The target was an arsenate reductase from Gammaproteobacteria, a glutaredoxin-dependent enzyme that converts arsenate to arsenite. Its binding site spanned loops and neighbouring parts of helices and strands, and was rich in lysine and arginine.

Target sequence: MCLINIYHNPKCSKSRKTLEILRKKKKKPKVIHYLIETPKDFELIRIANMLNKKVSEIVRVKDISIERERLLLSMDNYSISRWLSDNPKYIERPIVINHKKNKAVICRPPEKVLEVL

Starting minibinder, 65 residues: SLEGMSPKELMEYIEYYAYILLKRAGPEVVIRRFGFEDEEDKRDLEEEYRELRREERRRRRRNNQ

In silico complex, binder last:
């Protein structure tokens, strides 16, 4: 039974390093390739809540045009989660969830994964 | 074969090949070939390359034979 999930992008160096840390700690995480197995809006809200963040705070703002950023700032949490589910490339990564401890972290830097082990 | 791979298997295959390419050809080639545009991602890739080089030096020191 896997109690740890990592929302993973294999192109991302931080995502790969985080996965490496988990494996060195003998954790067998479930690897969710979120670009393919994209979280639904309600899942993104739950993830944000576990991070103690609004959904807007898990959006990769560097990849967002000024125009889109303005639009997102005017949207409510549910509307952002729906948009992010439809546009998963803008999900900040990696996110690690430890379901046993009911804790999540954005692993930037990767060593932050240790906070939820 | 590539045609027989699930999407999950393809993502793992891509991850392995990106790692090999980074190691063999350096971050500039990887950035160009994979279309990296985000500056933080580029810096991360460069740092990953430097770490791979440090690991290779450590391995060579341990490998006295």
């Amino acid at each position: 039974m896997c109690l740890i999930n990592i929302y993973h992008n294999p192109k991302c160096s931080k995502s790969r390093k985080t996965l490496e840390i988990l494996r060195k700690k003998k954790k067998k995480p479930k690897v969710i390739h979120y670009l393919i197995e994209t979280p639904k809006d309600f899942e993104l809200i739950r993830i944000a809540n576990m991070l103690n963040k609004k959904v807007s705070e898990i959006v990769r703002v560097k990849d967002i045009s000024i125009e889109r950023e303005r639009l997102l700032l005017s949207m409510d949490n549910y509307s952002i989660s729906r948009w992010l589910s439809d546009n998963p490339k803008y999900i900040e990564r990696p996110i690690v969830i430890n379901h046993k401890k009911n804790k999540a972290v954005i692993c930037r830097p990767p060593e932050k994964v240790l906070e939820v082990l | 074969s590539l045609e027989g791979m699930s999407p999950k298997e393809l993502m793992e295959y891509i991850e392995y090949y990106a790692y090999i390419l980074l190691k063999r050809a350096g971050p500039e080639v990887v950035i160009r070939r994979f279309g990296f545009e985000d500056e933080e991602d580029k810096r991360d890739l460069e740092e990953e390359y430097r770490e791979l080089r440090r690991e290779e030096r450590r391995r060579r020191r341990r490998n006295n034979q």

Structures and outcomes alike were computed rather than measured, with each effect judged by comparing predicted interfaces.

At the start, M11 and E15 in binder helix 1 lay against the target around P10. The binder's loop residue D38 and a run of acids in helix 3 (E40, E41's shorter counterpart D41, D44, E48 and E51) formed salt bridges with the target's basic side chains.

Step 1 combined E39->W and E51->T in binder helix 3, and the modelled interface deteriorated sharply. E39 had no stable partner, whereas E51 had paired with target K17. The variant could not be placed reliably. Losing that salt bridge, or two negative charges near a basic site, may have mattered, but the substitutions were not tested apart.

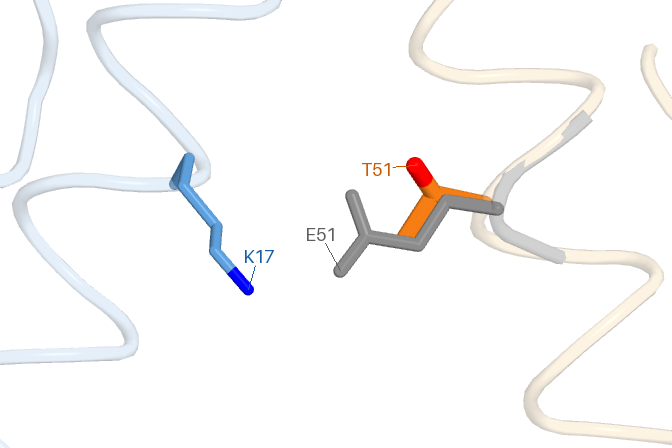
E51->T overlaid on the earlier pose, with the old side chain in gray, the new one in orange and target K17 in blue. Here and below, any dashes link polar atoms that lie close in one sampled model; only those that persist from model to model count as bonds in the text.

In step 2, L45->Y in helix 3 left the modelled interface essentially unchanged. The leucine had only grazed target S13 and R16, while the tyrosine hydrogen-bonded to the backbone of target K11. Binder I14 also reached K11, but binder D38 lost its bridge to target K62. Gains and losses perhaps cancelled, and leucine stayed.

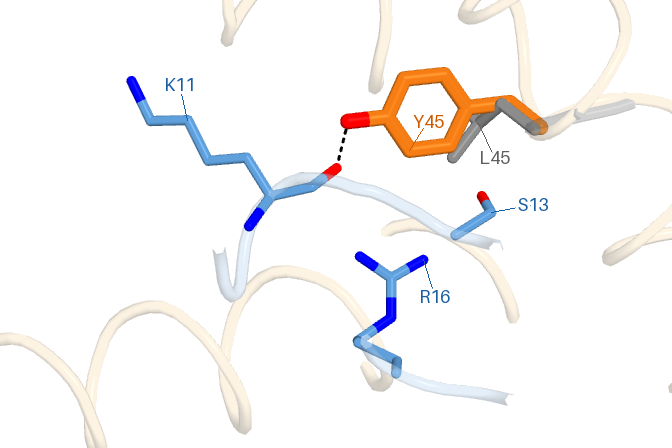
L45->Y with target K11, S13 and R16.

Step 3 tried E48->T in the same helix, and the modelled interface deteriorated. The glutamate had rested on target S13, hydrogen-bonded to it and paired with target R16. The variant's position was uncertain, but short, neutral threonine probably could not serve both partners.

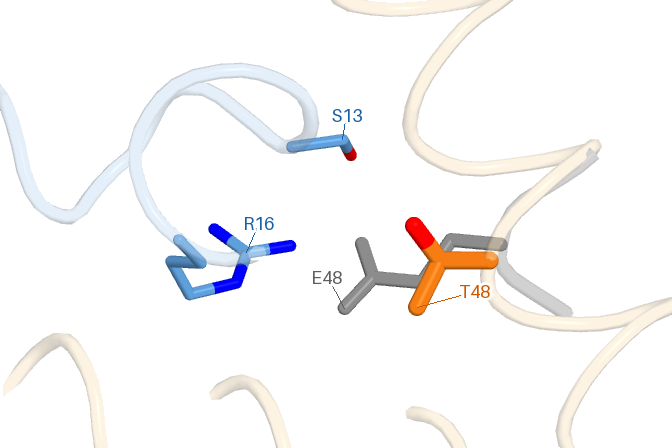
E48->T overlaid on the earlier pose, beside target S13 and R16.

With D44->Y in helix 3, step 4 made the modelled interface deteriorate greatly. The aspartate had formed a salt bridge with target K14, and no dependable arrangement emerged for the variant. Lost charge and added bulk were both plausible causes.

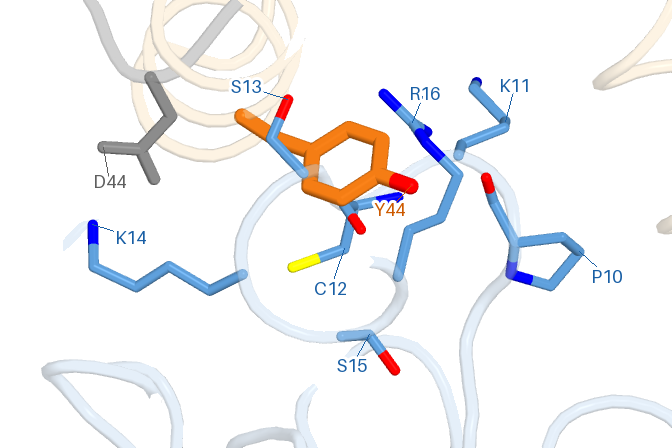
D44->Y overlaid on the earlier pose, beside target P10 through R16.

Step 5 made the loop substitution F36->M, and the modelled interface improved. The phenylalanine had leaned on target K11, while the methionine made no lasting contact. Binder I14 now settled against target P10 and K11, although the bridge from binder D38 to target K62 disappeared. A more flexible side chain may have let helix 1 sit better, but similar contact changes had brought no gain in step 2. This variant became the running best.

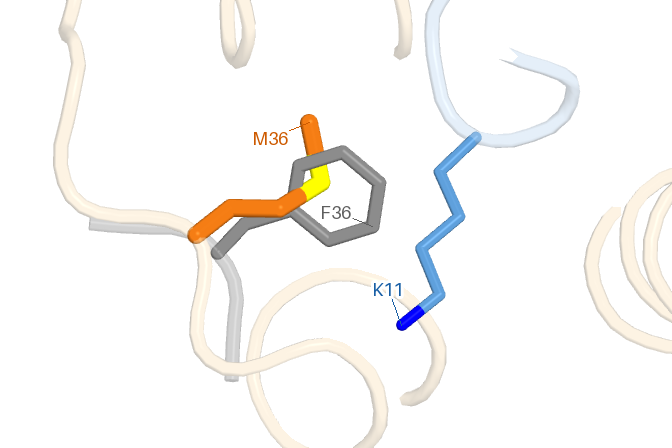
F36->M beside target K11.

After E15->M in helix 1, at step 6, the modelled interface deteriorated. Methionine kept the glutamate's contact with target P10, but neither its hydrogen bond to H8 nor its contact with R16. The binder shifted, and its M11 and I14 lost packing. The carboxylate seemed to help hold this helix in position.

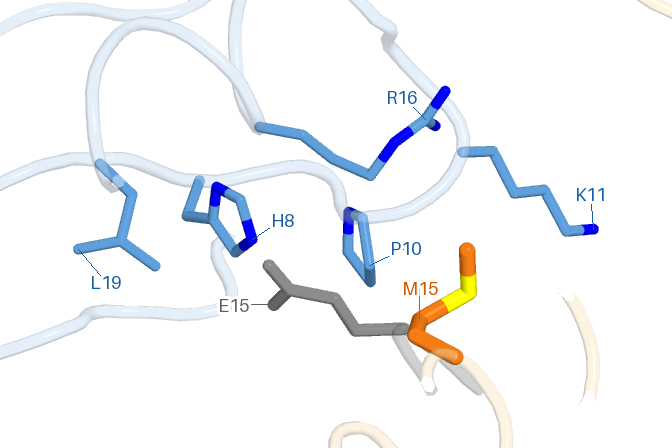
E15->M among target H8, P10, K11, R16 and L19.

Step 7 paired K8->D in helix 1 with E40->W in helix 3, and the modelled interface deteriorated severely. K8 had made no consistent contact, but E40 had bridged to target K14, K62 and R108. The variant had no trustworthy placement. A large neutral ring would be expected to suit that positive cluster poorly, though its effect was not isolated.

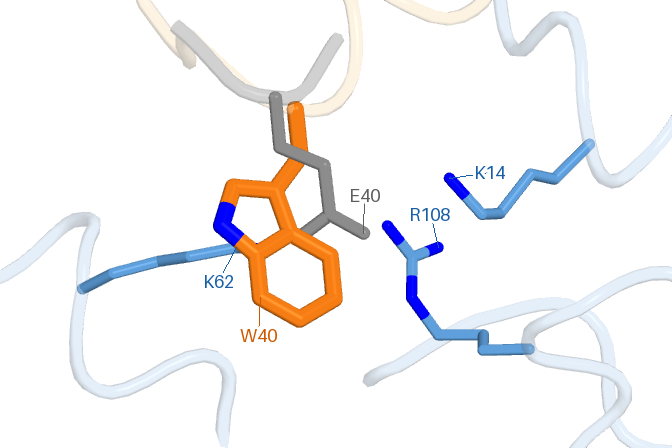
E40->W overlaid on the earlier pose, with target K14, K62 and R108.

Step 8 introduced E48->L, and the modelled interface deteriorated steeply. Leucine could supply neither the hydrogen bond to target S13 nor the salt bridge to R16, and the binder's placement became uncertain. Together with the threonine result, this suggested a need for both reach and negative charge.

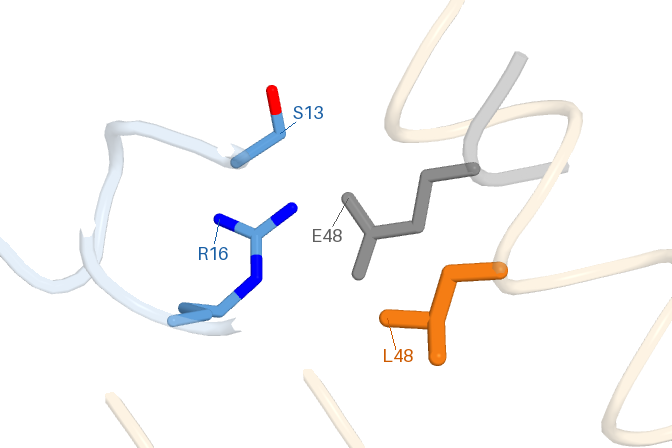
E48->L beside target S13 and R16.

In step 9, Y19->D in helix 1 improved the modelled interface greatly. The tyrosine had simply lain against target R16, whereas the aspartate formed a salt bridge with it, probably a better match for arginine's positive charge. Along the helix, binder E15 gained a bridge to target R23, binder A18 met target R16, and binder M11 reached target L35. A few contacts lapsed, including the bridge from binder E40 to target K14. D19 joined M36 in the running best.

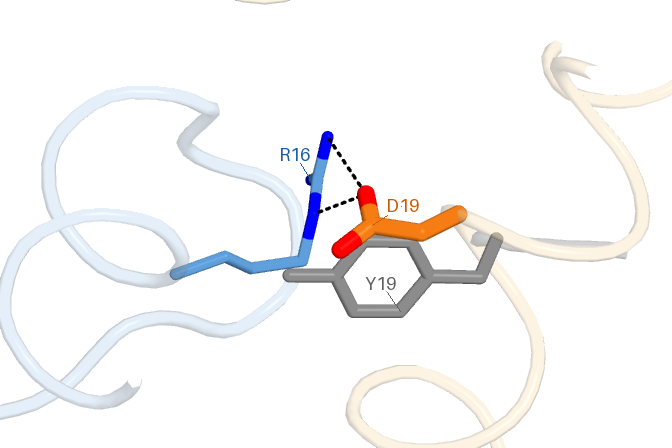
Y19->D beside target R16.

Step 10 brought M11->A and Y16->E into helix 1, and the modelled interface improved. The methionine had touched target P10, H33, L35 and I36, of which alanine kept only H33. Binder position 16 had no regular partner before or after, while binder D19 gained packing against target R16. These contacts did not readily explain the gain, and neither substitution could be credited alone. Both were carried forward.

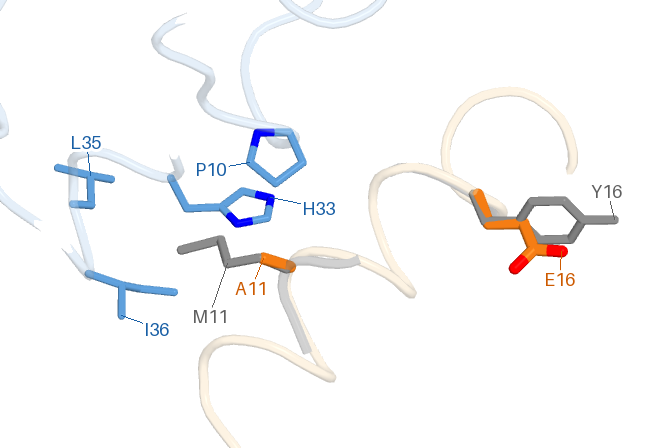
M11->A and Y16->E with target P10, H33, L35 and I36.

When step 11 combined I14->M in helix 1 with D41->E in helix 3, the modelled interface deteriorated. The methionine still lay on target P10 and K11. The glutamate kept the aspartate's contacts with target K11 and R93 and added a hydrogen bond to N9. However, binder A18 and D19 lost packing against target R16, and binder D44 lost a bridge to target R108. The longer side chains may have disturbed the fit elsewhere.

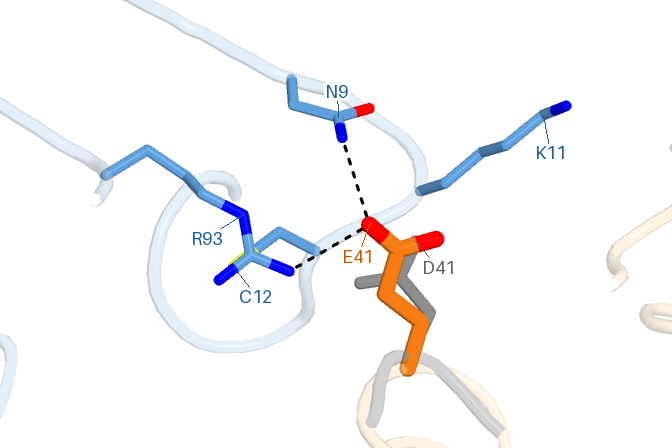
D41->E with target N9, K11, C12 and R93.

Step 12 applied D38->V in the loop and E48->P in helix 3, and the modelled interface deteriorated drastically. D38 had paired with target R60, despite lying near the like-charged D63, and E48 had held target S13 and R16. No reliable arrangement was found. Losing either acid could have contributed, as could proline's tendency to break helices.

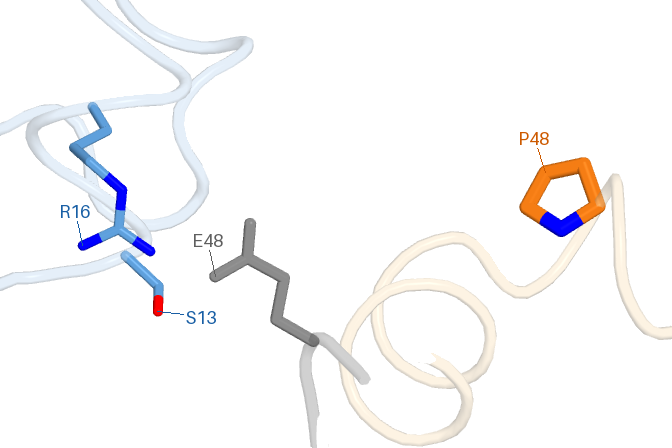
E48->P overlaid on the earlier pose, beside target S13 and R16.

With E15->V in step 13, the modelled interface deteriorated sharply. Valine touched target H8, P10 and L19, but could not reproduce the glutamate's hydrogen bond to H8 or its salt bridge to R23. Binder E12 picked up R23 instead, while binder D19 came close to the like-charged target E20. As with methionine, nonpolar packing appeared to be a poor replacement for polar bonds here.

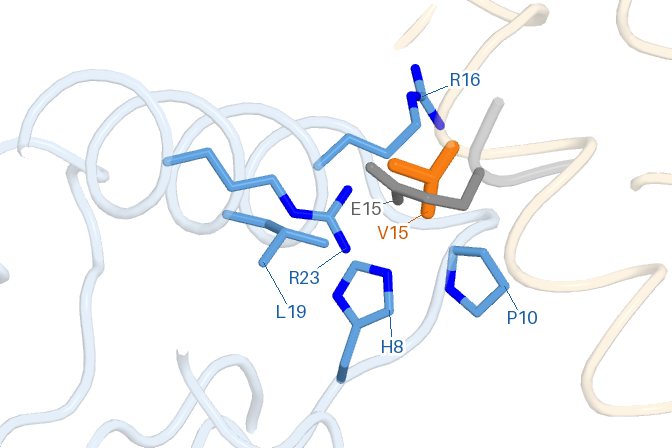
E15->V among target H8, P10, R16, L19 and R23.

Step 14 joined F34->L in helix 2 to D44->W in helix 3, and the modelled interface deteriorated greatly. The backbone of F34 had hydrogen-bonded to target K11, and D44 had bridged to target K14 and R108. The variant's contacts could not be established. Since leucine retains the same backbone groups, and an aromatic at position 44 had already fared badly, tryptophan was the likelier cause, though this was unproven.

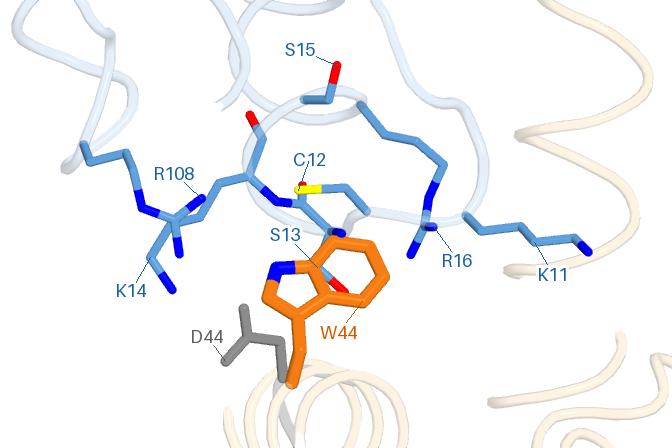
D44->W overlaid on the earlier pose, with target K11 through R16 and R108.

In step 15, A11->Q in helix 1 and the loop reversion M36->F made the modelled interface deteriorate. Glutamine added target P10 and I36 to alanine's contact with H33, and phenylalanine lay on target K11, as the methionine by then also did. Elsewhere, binder R43 and D44 lost their bridges to target D63 and R108, respectively, and binder D19 lost packing against target R16. Extra bulk at either position may have cost these more distant contacts.

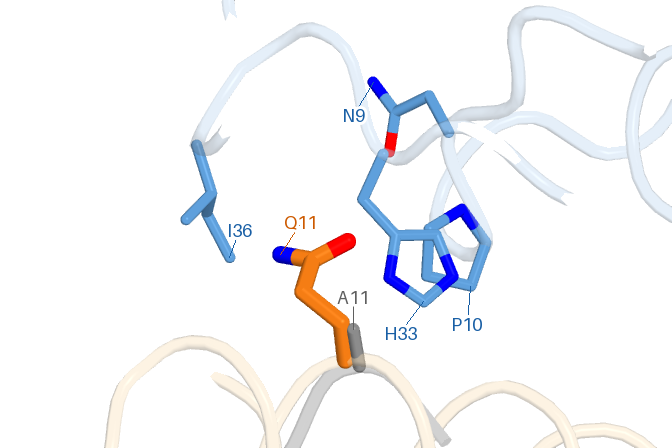
A11->Q with target N9, P10, H33 and I36.

Step 16 placed G35->N in the loop, and the modelled interface held about steady. Both residues merely brushed target K11, so the added amide apparently had little to engage. The running best kept its glycine.

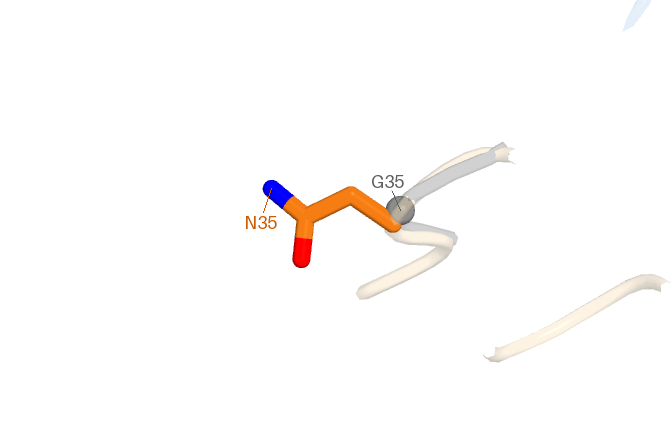
G35->N, with no target residue near enough to be drawn.

The overall best design came from step 10 and carried M11->A, Y16->E, Y19->D and F36->M. Its modelled interface was greatly improved over the start and was predicted with confidence.

Final sequence: SLEGMSPKELAEYIEEYADILLKRAGPEVVIRRFGMEDEEDKRDLEEEYRELRREERRRRRRNNQ

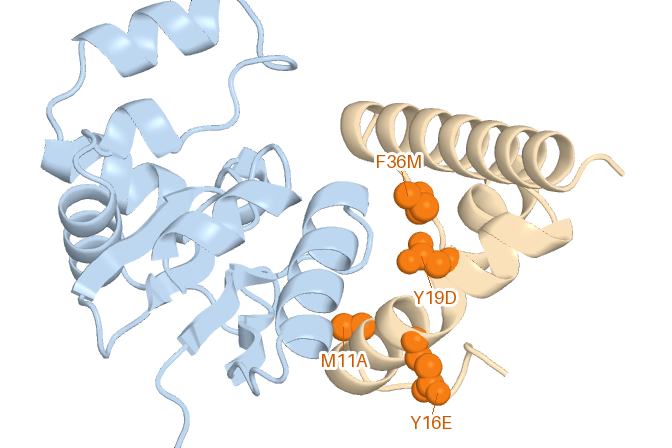
The whole final complex, with the target in pale blue, the binder in pale orange and side chains that differ from the start as orange spheres.

Against this target, the predictions favored acidic side chains on two binder helices. In helix 1, these were glutamate at 15, facing target H8 and R23, and aspartate at 19, facing target R16. In helix 3, they were aspartate at 44, for target K14 and R108, and glutamate at 48, for target S13 and R16. Binder D38, E40 and D41 extended this network around target R60, R93 and R108, although each was changed only alongside another substitution.

Around the charges, the predictions favored modest nonpolar side chains: methionine at 36 and, on the evidence of paired substitutions, alanine at 11 and isoleucine at 14. They disfavored neutral replacements at 15 and 48, bulky aromatics at 44 and probably 40, and extra local contacts gained at the expense of established salt bridges.